Side-chain replacements in a minibinder against a Youngiibacter effector binding protein

A tyrosine on one of the target's helices lies at the heart of this binding site, touched by several side chains of the starting binder. The target is a Youngiibacter protein described as a transcription activator and effector binding protein, and the binder is a helical minibinder of 80 residues.

Target sequence: MAEISLKEIEEFPVLMIRRRTSLSGLKEAIGDGFMKIANYLEYLGESPGGAPYVAYYNNEMDDLDIEIGFPVVSPLPGQGTIHSSKVKAFTAVECLYKGPYSKFSEIYGEMMKWMEYHDLSPAGAYYETYLNSPGEIPESELLTLIRISVK

Starting binder: KKMTVKEVIRELIDEQLELINQVKDEDELEELKDKFEDYIEEFLEENAEKNDLDEDEVEHVREVGKPALSILVRQFMLRQ

The two are predicted to dock like this:
């Protein structure tokens, strides 16, 4: 069973793409965004400061408001659709989940029941950080850091 | 046996996970996406009076349950 806990997350600088997509376009939008930012970091001769993430800022499945990004060690300049930004400090319920992506609904369900038990409400942002990559390792070894902002 | 509002929310989440897990094809998945708010209202029609939930508690179920159900459906659909 994945451990669920409440965390204070400090602000960190990012390179990111903010865009809208339907649910059907979501996988492609995420993949394209990660590739663009990874290629730009390589062009700059920089390493990422951490694993890539997606942030979800609404739940409108036909018009999702998403942020696709990489943390950086220090602020870097943007280019085109890639923006220099930061994730502001926030309080989140956090779960470091080890396992296949096919089980994310169950993990979110457990996190939301945990939040209700602790009288915490979603604040509107949902973060997924992909700590390792599919295709190179078994699905049972995938690591995803899930954060639900709370109030 | 009468449930508290917290137990009602837990039951809602468990029922929606079960519904998602029973989806057989893309047509049923699209219907679930299109109707998830209807499922919350149907759940409340069955459970609010039975458990003596007042109007504030019913609204709390909606306020927590709608984002929760939307996220569950999104994550299931994304990982298909």
């Amino acid at each position: 069973m994945a451990e669920i806990s409440l965390k204070e997350i400090e602000e960190f600088p990012v390179l990111m793409i903010r865009r809208r997509t339907s649910l059907s376009g979501l996988k492609e939008a995420i993949g394209d965004g990660f590739m663009k930012i990874a290629n730009y970091l390589e062009y700059l001769g920089e390493s990422p400061g951490g694993a890539p993430y997606v942030a979800y800022y609404n739940n409108e499945m036909d018009d999702l408001d998403i942020e696709i990004g990489f943390p950086v060690v220090s602020p870097l300049p943007g280019q085109g659709t890639i923006h220099s930004s930061k994730v502001k400090a926030f309080t989140a319920v956090e779960c470091l989940y080890k396992g296949p992506y096919s089980k994310f609904s169950e993990i979110y369900g457990e996190m939301m029941k945990w939040m209700e038990y602790h009288d915490l409400s979603p604040a509107g942002a949902y973060y997924e950080t992909y700590l390792n990559s599919p295709g190179e390792i078994p699905e049972s070894e995938l690591l995803t850091l899930i954060r639900i902002s709370v109030k | 046996k009468k449930m508290t509002v917290k137990e009602v929310i837990r039951e809602l989440i468990d029922e929606q996970l079960e519904l998602i897990n029973q989806v057989k094809d893309e047509d049923e998945l699209e219907e679930l996406k299109d109707k998830f708010e209807d499922y919350i209202e149907e759940f409340l029609e069955e459970n609010a009076e039975k458990n003596d939930l007042d109007e504030d508690e019913v609204e709390h179920v909606r306020e927590v349950g709608k984002p929760a159900l939307s996220i569950l459906v999104r994550q299931f659909m994304l990982r298909q």

That tyrosine is Y108. The binder's third helix covers it and reaches the target loop at N59 to M61, while the first helix lies along target residues S105 to E116. All structures and binding outcomes here are computational estimates, and none has been measured. Each design makes one replacement in the baseline, the best binder up to that point.

1. K6->E, in the first helix, leaves predicted binding about the same. The lysine rests against target E116 and forms a salt bridge with D119. Glutamate loses the bridge but still meets E116 and adds Y117, so this charge pair appears dispensable. The starting binder remains the baseline.

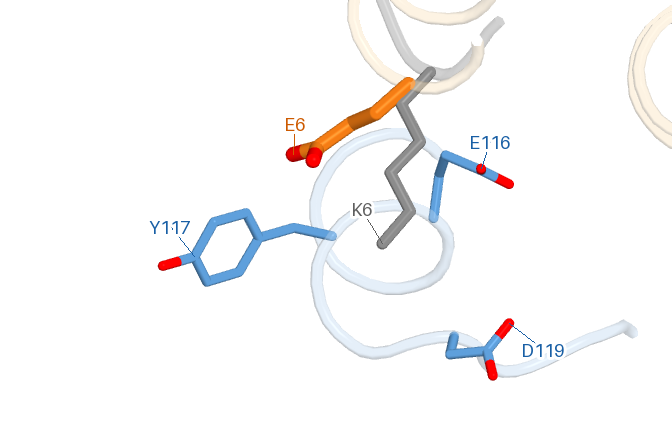
K6->E, with the old side chain in gray, the new one in orange, and target residues E116, Y117 and D119 in blue. Only one of the repeated predictions is pictured each time, with dashes for its possible hydrogen bonds; a bond that most other predictions lack is treated as absent in the text.

2. I9->V, a turn further along, is predicted to strengthen binding. Both side chains touch target E116, but with valine, binder K6 gains a hydrogen bond to the target's Y117 backbone, and binder H60 and R74 settle against target E116 and L23 respectively. Removing one carbon may let the surfaces fit more closely. V9 enters the baseline.

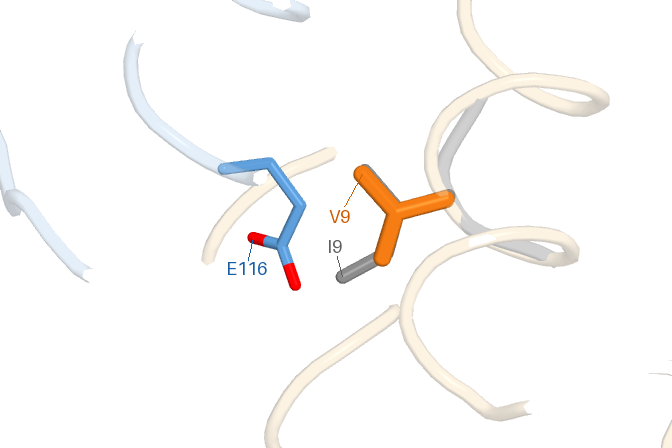
I9->V beside target E116.

3. R79->Y, at the end of the third helix, makes no clear difference to predicted binding and is not kept. Tyrosine preserves the arginine's contacts with target Y101 and F104 but gives up its salt bridge to E128, and binder S70 loses a hydrogen bond to target N59. Packing among aromatic rings may offset these losses.

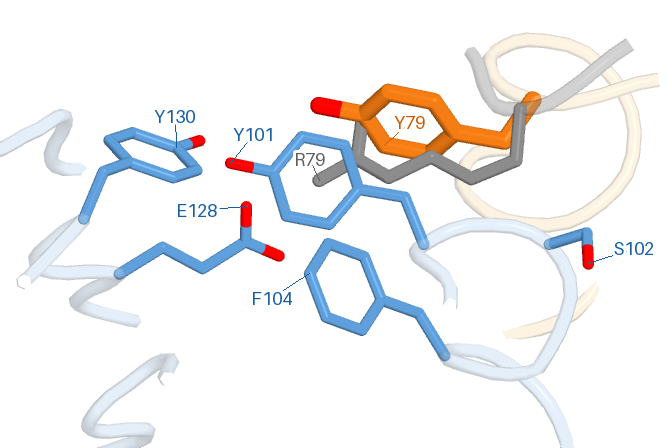
R79->Y among target Y101, F104, E128 and Y130.

4. S70->K, in the third helix, yields a better predicted binder. Serine hydrogen-bonds to the backbone of target N59, whereas lysine lies against N59 and reaches E60 to form a salt bridge. Among other shifts, binder R74 gains a hydrogen bond to N59. A long, positive side chain plausibly suits this acidic loop, and K70 is carried forward.

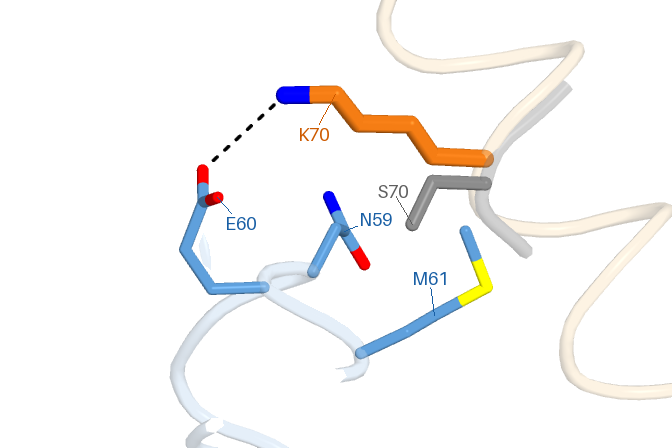
S70->K at the target loop of N59, E60 and M61.

5. I13->M, in the first helix, is predicted to weaken binding greatly. Isoleucine fits against target G109, M112 and K113, while methionine loses G109. Glycine leaves a shallow hollow on a helix surface, which a compact, branched side chain probably fills better than a long, flexible one. I13 stays.

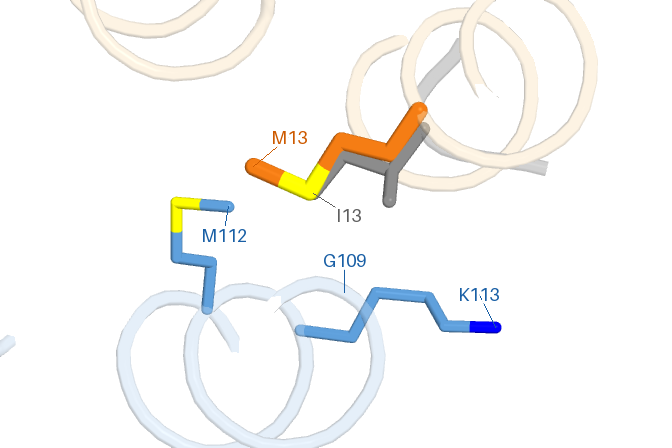
I13->M facing target G109, M112 and K113.

6. L72->F, in the third helix, is expected to help. Leucine touches target S105, Y108 and M112. Phenylalanine keeps these, extends to G109 and restores a hydrogen bond from its own backbone to S105 that the starting binder had. Binder N21 also gains a hydrogen bond to target E106, although the second helix loses some contact. The ring probably covers the surface around G109 more fully, and F72 joins the baseline.

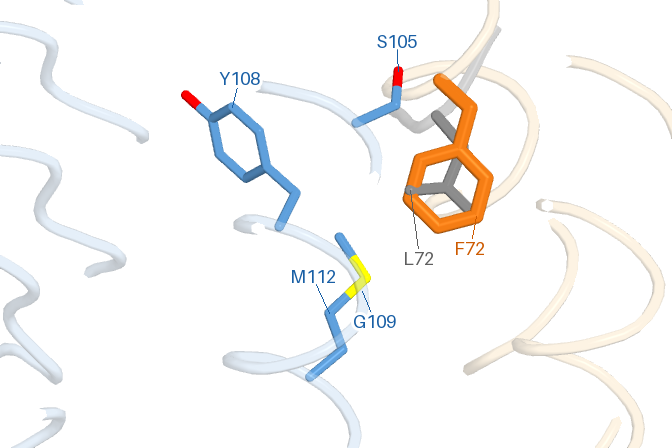
L72->F against target S105, Y108, G109 and M112.

7. V9->K gives a poorer predicted binder. Valine simply touches target E116, and lysine adds a salt bridge to it. However, binder H60 loses its hydrogen bond to E116, and binder K6 loses its contacts with E116 and the Y117 backbone. The long side chain seems to crowd its neighbours, costing more than the charge pair returns, so valine is retained.

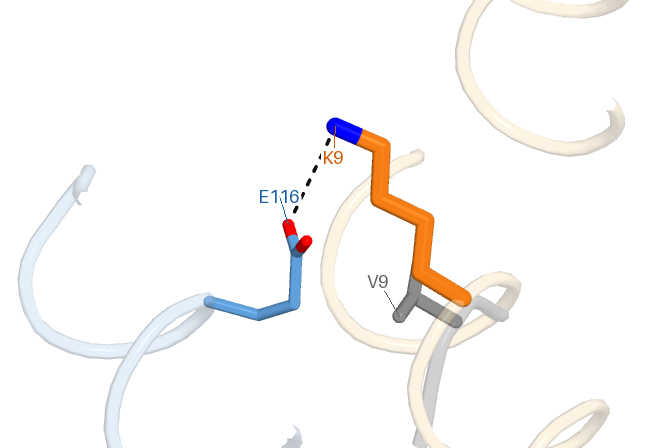
V9->K next to target E116.

8. I71->F, in the third helix, is expected to hurt badly. Isoleucine sits among target N59, Y108, M112 and Y126, but phenylalanine meets only the tyrosines, and the backbone of binder F72 loses its bond to target S105. The ring is probably the wrong shape for this recess, even though one is favored at the next position. The baseline keeps I71.

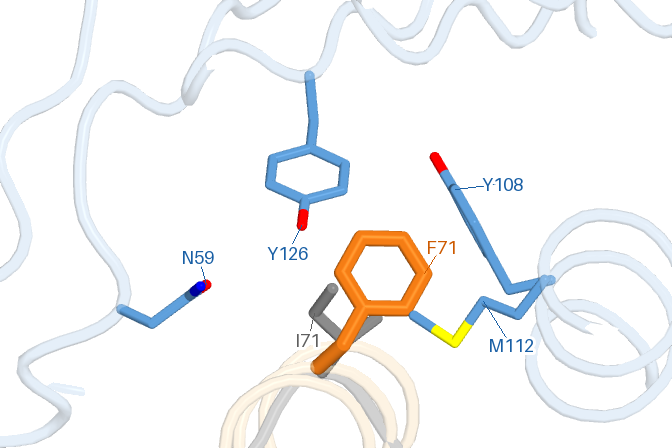
I71->F among target N59, Y108, M112 and Y126.

9. Q80->N, at the binder's last residue, is predicted to be harmless but brings no gain. Either amide only grazes target K27, so side-chain length probably matters little here. Binder M77 picks up a contact with target S24 without evident benefit, and the baseline stands.

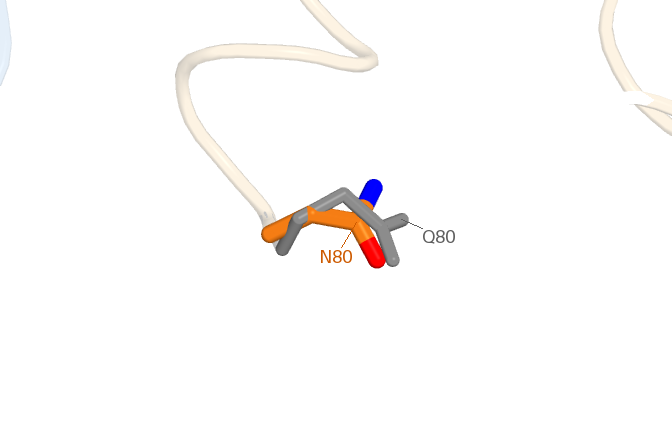
Q80->N, with no target residue near enough to be drawn.

10. R79->Y, now tried with K70 and F72 present, again leaves predicted binding essentially unchanged. Tyrosine stays against target Y101 and F104, loses S102 and the E128 salt bridge, and hydrogen-bonds to Y130. The two side chains appear to be comparable ways of pairing bulk with a polar tip. Arginine is kept.

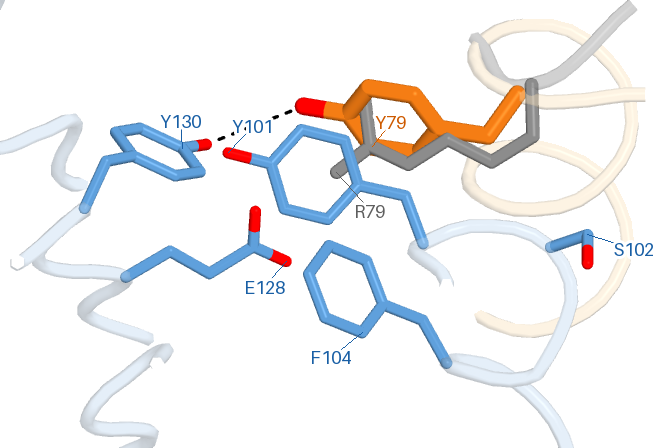
R79->Y with target Y101, S102, F104, E128 and Y130.

11. E45->A, in the second helix, is expected neither to help nor to hurt. Neither residue makes lasting contact with the target, which likely explains why the charge can go. Binder F36 gains a contact with target M61, but the baseline does not change.

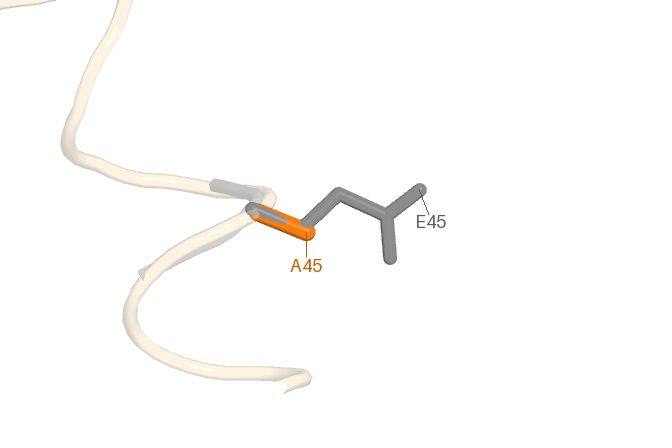
E45->A, with no target residue within drawing range.

12. L17->A, in the first helix, is predicted to be harmful. Leucine lies across target S105 and E106, whereas alanine has no stable contact. Binder I71 also leaves target N59, and the F72 backbone bond to S105 disappears. The result suggests that a hydrophobic side chain can pack usefully even against polar residues. L17 remains.

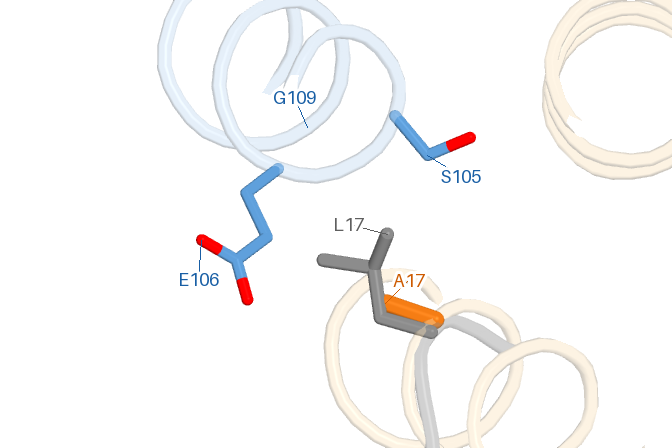
L17->A opposite target S105, E106 and G109.

13. L78->I, late in the third helix, produces a comparable predicted binder and is not adopted. Leucine touches target L26 and K27, and its isomer only L26. The K27 contact therefore seems to contribute little, and either branching pattern is tolerated.

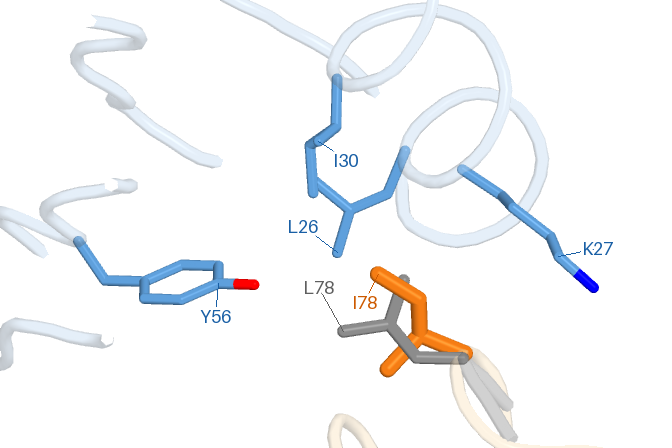
L78->I near target L26, K27, I30 and Y56.

14. Q75->F, in the third helix, is predicted to weaken binding. Glutamine lies against target F104 and Y108 and hydrogen-bonds to E128. Phenylalanine touches the same residues but cannot make that bond, and binder L78 shifts from target L26 and K27 to F104. A bulky nonpolar ring beside the carboxylate may both deprive it of a partner and disturb nearby packing. Q75 stays.

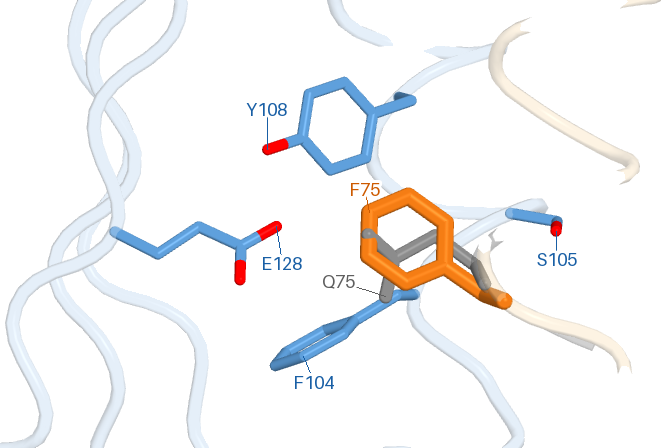
Q75->F beside target F104, S105, Y108 and E128.

15. Q75->T is predicted to be neutral. Threonine keeps the contacts with target F104 and Y108 and hydrogen-bonds to S105 instead of E128. Binder R74 then forms a salt bridge with E128 and a hydrogen bond with Y108, which may compensate for this and for contacts lost by binder I71, F72 and L78. A small polar residue seems acceptable here, though the baseline keeps glutamine.

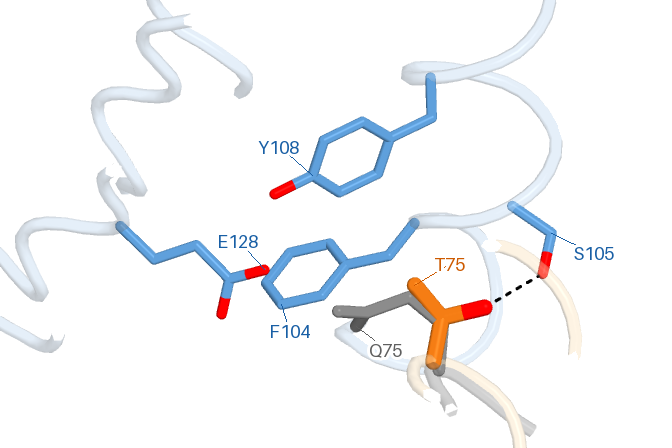
Q75->T beside target F104, S105, Y108 and E128.

16. N21->D, in the first helix, has little effect on predicted binding. Asparagine hydrogen-bonds to target E106, while aspartate, which shares the glutamate's charge, makes no persistent contact. That bond appears to be worth little, and the baseline is unaltered.

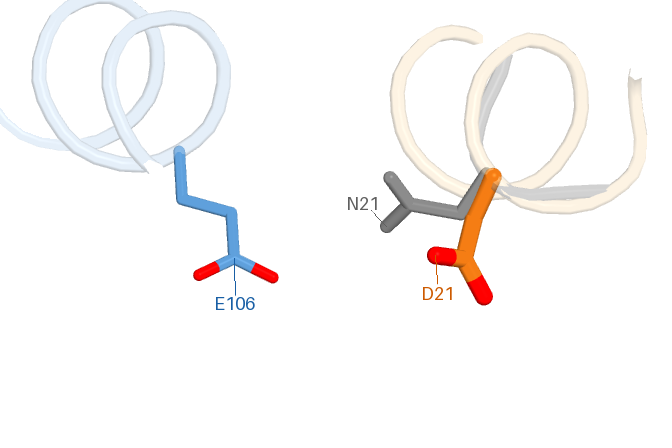
N21->D near target E106.

17. V9->A is expected to be harmless, without improving on valine, which is kept. Alanine still touches target E116, and binder R10 and D14 gain packing against target E116 and K113 respectively. Binder I71 loses target N59 and F72 loses its bond to S105, just as in design 12. This suggests that the penalty there comes mainly from removing the leucine's own contacts.

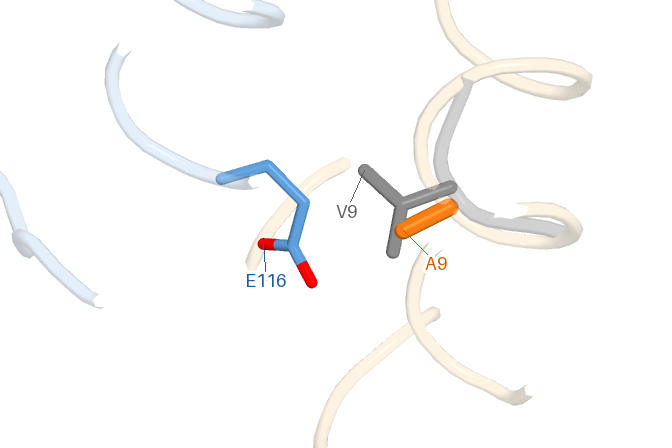
V9->A alongside target E116.

The best binder is design 6, which carries I9->V/S70->K/L72->F. It is a far better predicted binder than the starting sequence, and its interface is modelled with confidence.

Final binder: KKMTVKEVVRELIDEQLELINQVKDEDELEELKDKFEDYIEEFLEENAEKNDLDEDEVEHVREVGKPALKIFVRQFMLRQ

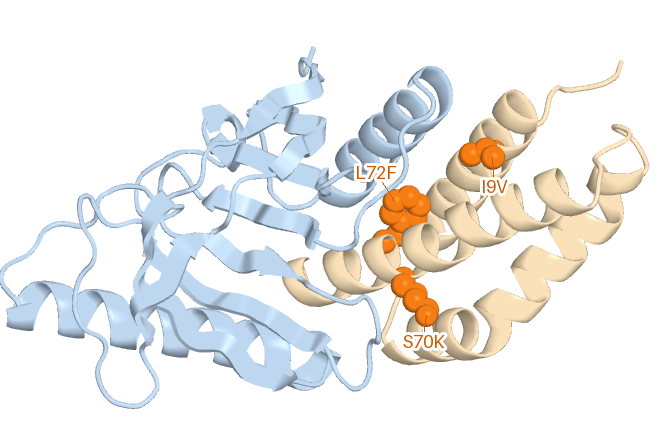
The final complex, with the target in pale blue, the binder in pale orange and the side chains that differ from the start as orange spheres.

The predictions favor a binder whose first and third helices fit closely around the target helix from S105 to K113. Binder positions 13, 17, 71 and 72 appear to carry this interface, and shape matters as well as hydrophobicity. Of the residues tried, isoleucine is preferred at 13 over target G109 and at 71 beside Y108 and Y126, leucine at 17, and phenylalanine at 72.

Around this core, the predictions favor a small residue such as valine or alanine at binder position 9, lysine at 70 to meet target E60, and a polar residue such as glutamine or threonine at 75. Positions 6, 21, 45, 78, 79 and 80 tolerate the replacements tried. The changes to avoid are methionine at 13 and phenylalanine at 71 above all, followed by lysine at 9, alanine at 17 and phenylalanine at 75.